Researcher: The surface our nanobody covers is a largely helical face of an antitoxin Xre/MbcA/ParS-like toxin-binding domain-containing protein.

The target is: MTNEIDTSTALKLGINILNKWKCTNTQIATILGFCDDTFQNFYGDAKCPTLTTEQLERLSYIVNIHAALNTRFSNSENVYGFMSMENRNEFFNGRTPLSVIYEESSSIHSLRAVCRRIEGMSDR

The starting binder is: QVQLQESGGGLVQAGGSLRLSCAASGTTFSIQVMGWYRQAPGKEREFVATIDSVDITDYADSVKGRFTISRDNAKNTVYLQMNSLKPEDTAVYYCAVLEPLSGPRLPFKRYWGQGTQVTVSS

Here is the predicted structure of the unmutated complex.
Amino acid sequence: MTNEIDTSTALKLGINILNKWKCTNTQIATILGFCDDTFQNFYGDAKCPTLTTEQLERLSYIVNIHAALNTRFSNSENVYGFMSMENRNEFFNGRTPLSVIYEESSSIHSLRAVCRRIEGMSDR
Amino acid sequence: QVQLQESGGGLVQAGGSLRLSCAASGTTFSIQVMGWYRQAPGKEREFVATIDSVDITDYADSVKGRFTISRDNAKNTVYLQMNSLKPEDTAVYYCAVLEPLSGPRLPFKRYWGQGTQVTVSS
């Protein structure tokens, strides 16, 4: 079974999650590893762009963060708002989780680290 | 491992309605996209509808306005309400879920159900 549908579905989900977190299109492009916001053409019936392995990995971190938040919180305010709330945890140090992700050039390492921190709080 | 069980298929006359269900098990509720696909005899499997974990829905043009996808998070179950059925809707309907995996090589995995037959007679 080819993964062409999986790529399109994964991209749409990632964009939908980031929109729920109130990211701008510029922030979405940076976080997902696009050079600009041309991914917006996907919403206008344009074909899904070919994604790099890194872009797919970035999508998986976004989706896993959302999954962990759904496990942790029972109300939508916390599920969708957590990423924009100032966080006093030692790792976030008063910053929002979103600011840690995209203000540091949206490196995949920062995204992975934030994902792991959020997943770790569910394990505790 | 994720396991999917479809139900609700059957024979119905044109203009009628059916409601399909798909229960997912074998995981906590971390499945991020649930959906329905269908395959008519001699044709490729085609997209019907999806609902994602932030409740955004998408539909194939051929079913918009007639089909409604929904889910029950407490039961880990996705539904497809099919109204105003046409003979062209005759197909095996498959439940599918997309689950994210951590890692650089295979970040997502899709699971398929075994399918349920829907037959719409004229």

Numbering is sequential along each chain. How do they meet?

Modeller: A prediction model supplies every structure and outcome here; nothing is measured. Binder Val54 in CDR2 and Phe108 in CDR3 lie against the helices, while binder Asp58 and Arg110 form salt bridges with target Lys12 and Asp6, respectively.

Researcher: In the binder, are Ser102 to Pro and Lys109 to Gly a help, a hindrance, or neither?

Modeller: A predicted help, so both stay. Pro102 makes no lasting contact and Gly109 only grazes the target, but binder Arg110 gains a backbone hydrogen bond with target Glu4. Glycine's flexibility may permit that, though neither replacement is tested alone.

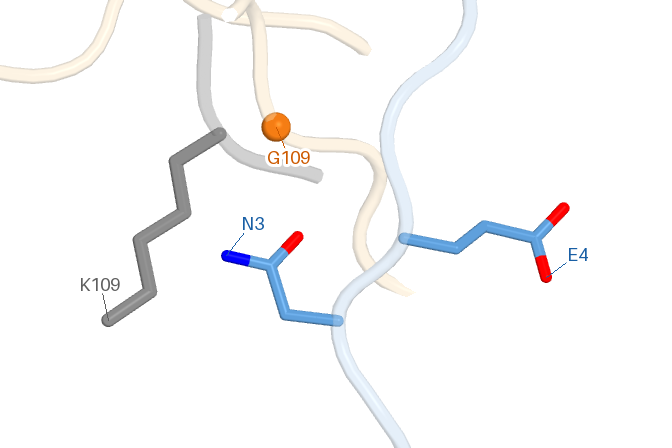
Lys109 to Gly, with the old side chain gray, the new residue orange, and target Asn3 and Glu4 blue. Here and below, any dashes link polar atoms that lie close in one sampled model; only those that persist from model to model count as bonds in the text.

Researcher: Would Ile56 to Val, Pro100 to Ile and Arg105 to Ser hurt the grip?

Modeller: No, predicted binding improves, making this the running best. Ile100 rests against target Val63 and Asn64, where proline scarcely reached, a plausible source of the gain. Val56 still meets target Asn16, and Ser105 sits free.

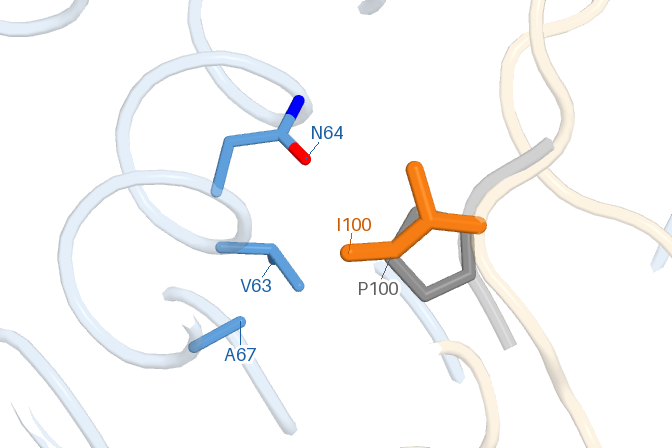
Pro100 to Ile beside target Val63, Asn64 and Ala67.

Researcher: After Phe29 to Ser, Glu99 to Asn and Phe108 to Met, is binding more or less avid?

Modeller: Far less avid, in the model. Met108 meets target Ile5, leaving the ring's patch of target Ala10, Leu59, Ser60 and Val63, and the binder shifts. The other replacements make no lasting contact but could alter loop shape, so methionine cannot be singled out.

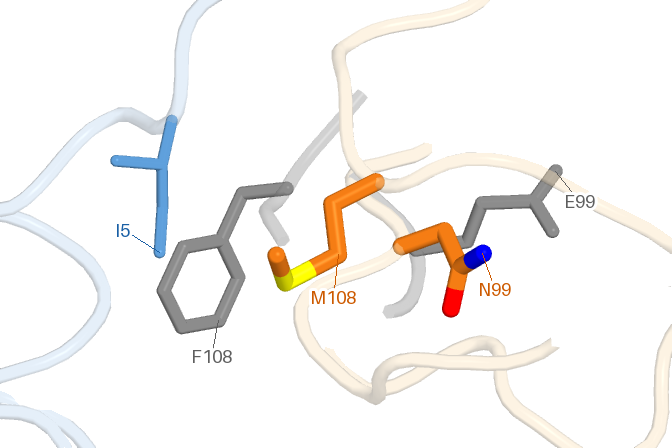
Phe108 to Met and Glu99 to Asn with target Ile5, the old binder superimposed on the new pose.

Researcher: Are Pro107 to Thr, Arg110 to Tyr and Tyr111 to Leu neutral?

Modeller: No, they are predicted to be detrimental. Tyr110 hydrogen-bonds to target Thr9 but gives up the salt bridge to target Asp6 and the backbone bond. Thr107 also leaves target Ser60. The new bond apparently cannot cover these losses.

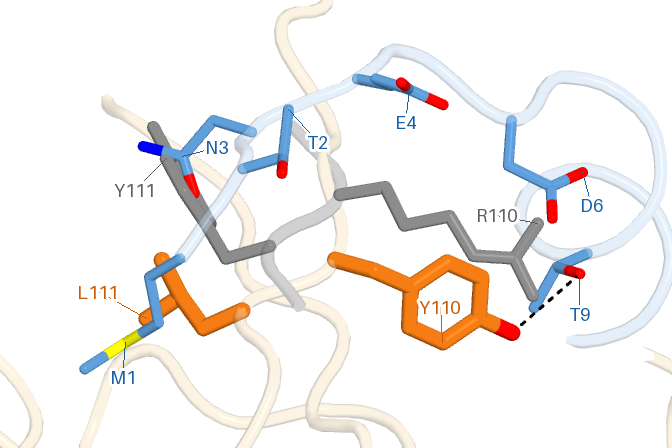
Arg110 to Tyr and Tyr111 to Leu near target Asn3, Asp6 and Thr9.

Researcher: With Leu98 to Ile, Phe108 to Ile and Arg110 to His, does the binder attach better?

Modeller: No, it is expected to attach less well. The pose moves, Ile108 leaves the ring's hydrophobic patch, and Ile98 retains only target Thr9. Histidine, shorter than arginine and mostly uncharged, loses the bridge to target Asp6.

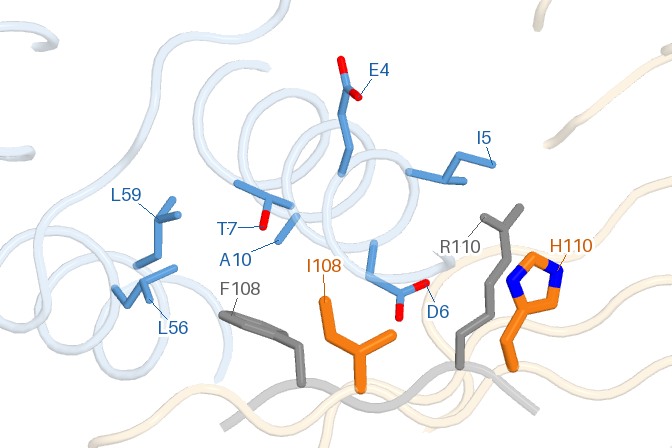
Phe108 to Ile and Arg110 to His near target Asp6, Ala10 and Leu59.

Researcher: Do Met34 to Lys, Phe108 to Met and Gly109 to Lys compromise binding?

Modeller: No, they are a predicted improvement and carry forward. Met108 trades the hydrophobic patch for target Asp6, and neither lysine makes lasting contact. However, the binder resettles, bringing its Ile31 onto target Val63, His66 and Ala67, which may compensate. The same methionine accompanied a large loss earlier, so context seems to matter.

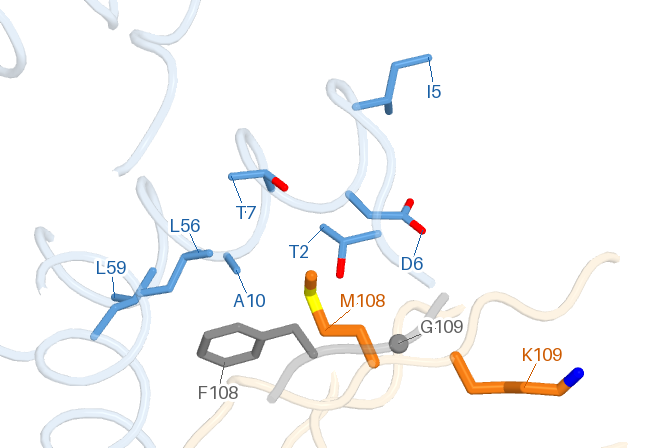
Phe108 to Met and Gly109 to Lys near target Asp6, Ala10 and Leu59.

Researcher: What is your verdict on Ser53 to Tyr, Ser105 to Glu and Arg110 to Phe?

Modeller: A large predicted hindrance. Tyr53 swaps a hydrogen bond with target His66 for one with target Asn70, and Glu105 only skims the surface. Phe110 touches target Asp6 but cannot pair with its charge, probably part of the cost.

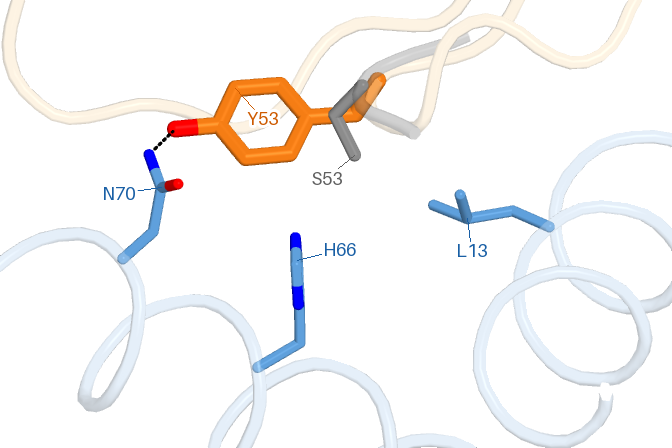
Ser53 to Tyr beside target Leu13, His66 and Asn70.

Researcher: Would Thr28 to Ile, Gln32 to Asn and Leu101 to Tyr weaken the grip?

Modeller: No, the modelled grip improves, and all three join the running best. Their own scant contacts don't explain it. The benefit may be indirect: binder Pro102 now lies against target Asn64 and Ala67, and binder Val54 reaches target Leu13.

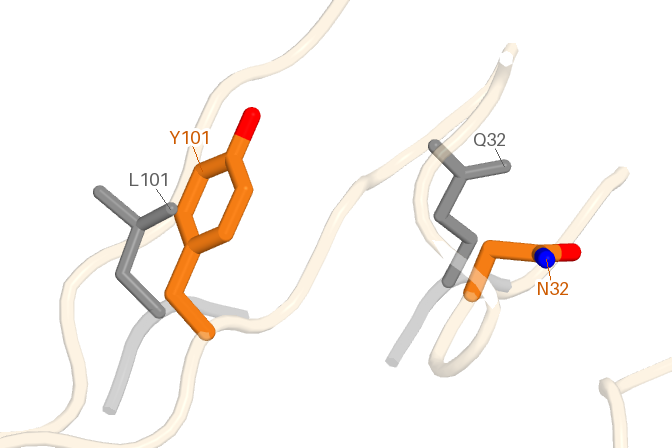
Leu101 to Tyr and Gln32 to Asn, with no target residue near enough to draw.

Researcher: After Asp58 to Leu and Gly103 to Ala, does it bind more or less avidly?

Modeller: Less avidly, the prediction suggests. Asp58 pairs with target Lys12 and hydrogen-bonds to the backbone of target Gly44; leucine occupies the space but can do neither. Ala103 also loses glycine's backbone bond to target Asn64.

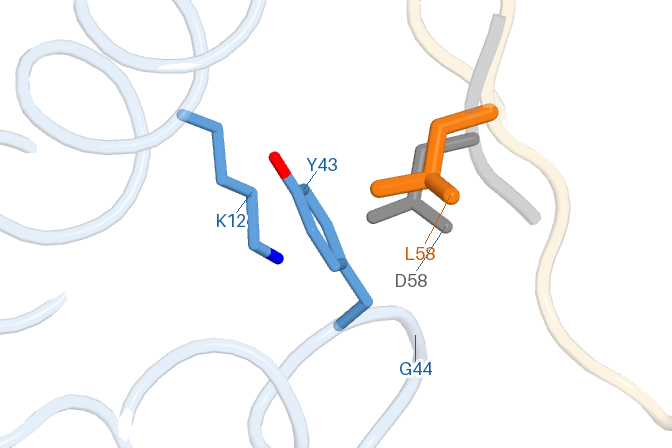
Asp58 to Leu beside target Lys12, Tyr43 and Gly44.

Researcher: Is the step with Pro102 to Met and Met108 to Ala neutral?

Modeller: No, it is computed to be strongly detrimental. Met102 keeps proline's partners, while Ala108 moves from target Asp6 to Ile5. The binder shifts, and its Phe47, Val54 and Asp58 all lose contacts. Losing proline's rigidity or methionine's bulk may unsettle the whole fit.

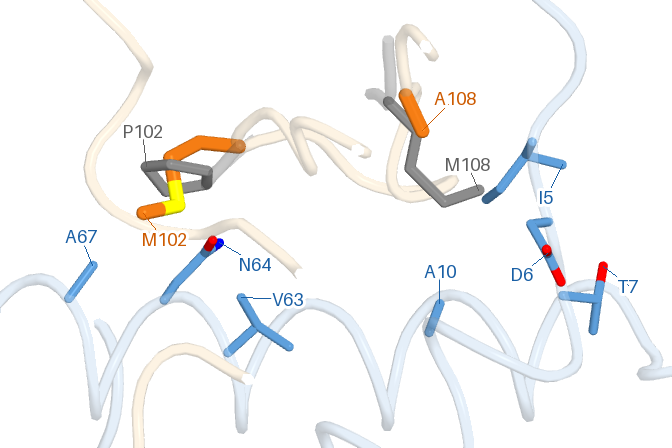
Pro102 to Met and Met108 to Ala near target Ile5, Asp6, Asn64 and Ala67.

Researcher: Does it attach better after Ser30 to Glu, Asp52 to Phe and Leu106 to Tyr?

Modeller: No, predicted attachment is far poorer. Leu106 spans target Leu56, Leu59, Ser60 and Val63, whereas tyrosine keeps only the first. Phe52 loses aspartate's hydrogen bond to target Asn16. The pose changes, perhaps to accommodate the bulky rings.

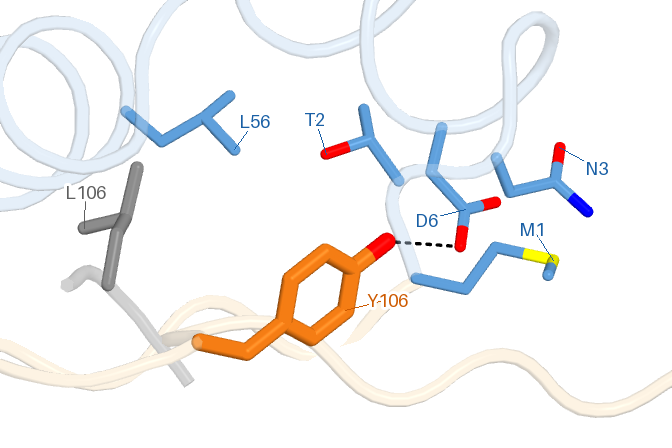
Leu106 to Tyr near target Asp6 and Leu56, the old binder superimposed on the new pose.

Researcher: Do Ser53 to Asp, Asp58 to Arg and Leu98 to Trp compromise binding relative to the running best?

Modeller: Yes, predicted binding weakens. Asp53 and Trp98 gain hydrogen bonds to target His66 and Asp6, respectively. But Arg58 puts a positive charge beside target Lys12, and turning attraction into repulsion probably outweighs those gains.

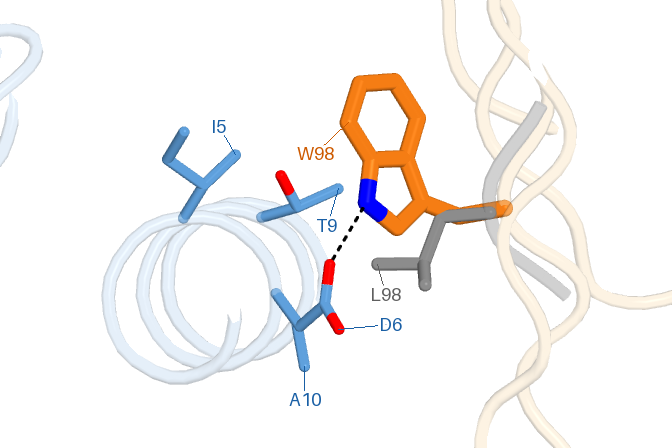
Leu98 to Trp beside target Ile5, Asp6, Thr9 and Ala10.

Researcher: Do Ser30 to Asn, Tyr59 to Thr and Tyr101 to Phe help or hinder?

Modeller: Neither, really, in the prediction, so the running best stands. All three positions only brush the target before and after, which may explain their tolerance.

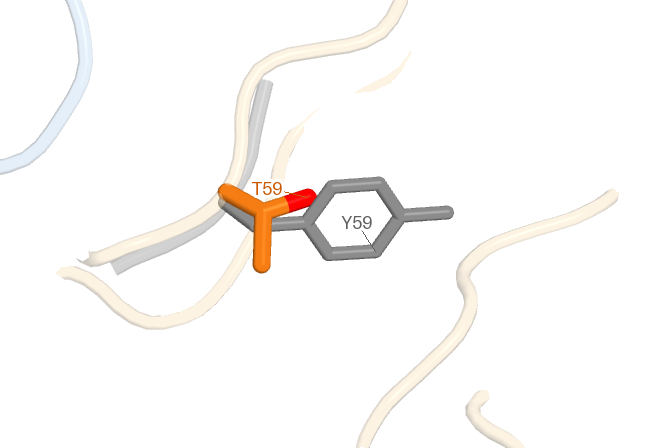
Tyr59 to Thr, with no target residue near enough to draw.

Researcher: Would Pro102 to Phe and Arg110 to Gly hurt the grip?

Modeller: Yes, predicted binding falls sharply. Phe102 finds target Leu59, Ser60 and Val63 but leaves target Ala67, while Gly110 has no side chain to pair with target Asp6. The new hydrophobic contact seems a poor substitute for that bridge.

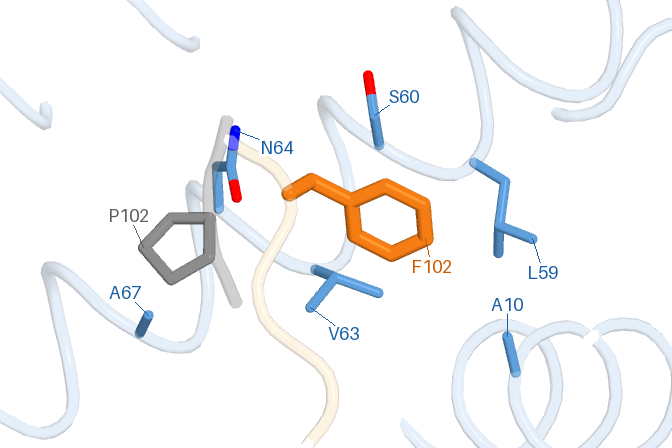
Pro102 to Phe near target Leu59, Ser60, Val63 and Asn64.

Researcher: After Lys34 to Met, Tyr101 to Leu and Ser105 to Arg, is binding more or less avid?

Modeller: Less avid, by the model's account. These reversions hardly touch the target, so the cause is unclear. Elsewhere, binder Asp61 loses target Asp45 and binder Pro102 loses target Asn64, suggesting an indirect effect.

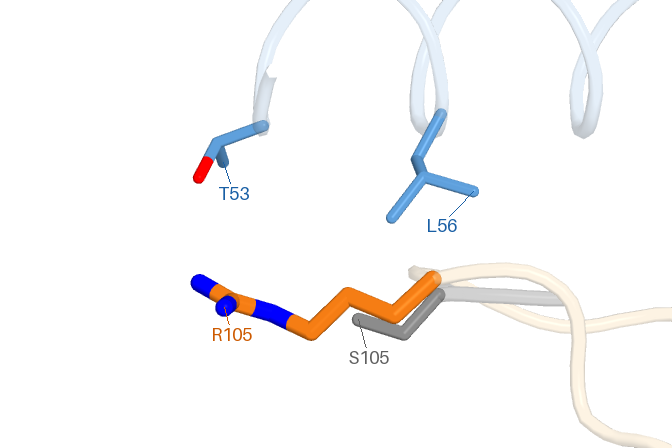
Ser105 to Arg near target Thr53 and Leu56.

Researcher: Are Val54 to Pro and Leu106 to Ile neutral for binding?

Modeller: Yes, about neutral as modelled, and neither is kept. Both touch fewer residues but remain compact and nonpolar, which may suffice. Pro54 retains the backbone bond to target Lys20, and Ile106 still covers target Leu59 and Ser60.

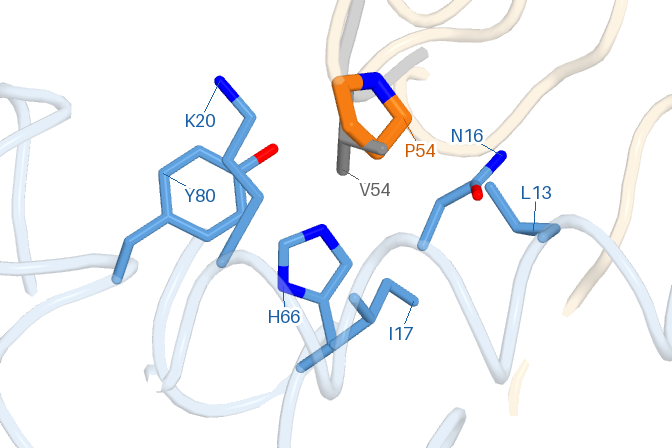
Val54 to Pro among target Leu13, Lys20 and Tyr80.

Researcher: With Val56 to Pro, Asp58 to Gly and Pro102 to Val, does it attach better?

Modeller: No, it is predicted to attach far less well. Pro56 keeps target Asn16, but Gly58 loses all of aspartate's contacts, Val102 leaves target Ala67, and the binder shifts. Disturbing both loops together may explain the size of the loss.

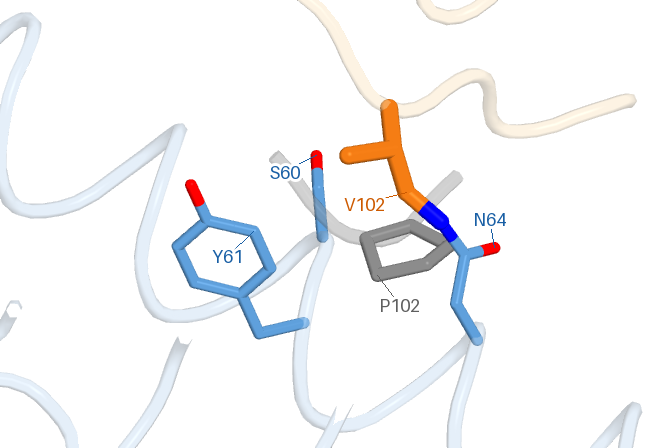
Pro102 to Val near target Ser60, Tyr61 and Asn64, the old binder superimposed on the new pose.

Researcher: Which design is best overall?

Modeller: The one completed by Thr28 to Ile, Gln32 to Asn and Leu101 to Tyr. It is predicted to bind far better than the start, with a confidently modelled interface.

Its sequence is: QVQLQESGGGLVQAGGSLRLSCAASGTIFSINVKGWYRQAPGKEREFVATIDSVDVTDYADSVKGRFTISRDNAKNTVYLQMNSLKPEDTAVYYCAVLEIYPGPSLPMKRYWGQGTQVTVSS

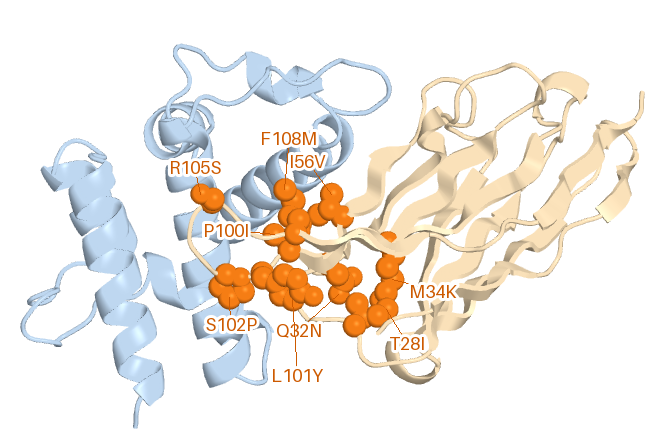
The final complex, target pale blue and binder pale orange, with side chains that differ from the start as orange spheres.

Researcher: What does this target want from a binder?

Modeller: The predictions favor matched polar partners: binder Asp58 with target Lys12, binder Arg110 with target Asp6, and binder Asp52 with target Asn16. Along the helices they favor nonpolar side chains of modest size: binder Val54 on target Leu13, binder Leu98 on target Thr9, binder Ile100 and Leu106 around target Val63, and binder Ile31 and Pro102 by target Ala67.

Because replacements come in groups, individual roles remain inferences. Still, the predictions argue against breaking either salt bridge, replacing binder Pro102, or putting rings at binder positions 52 and 106 together. They favor preserving the whole fit, since a new local contact often comes with losses elsewhere.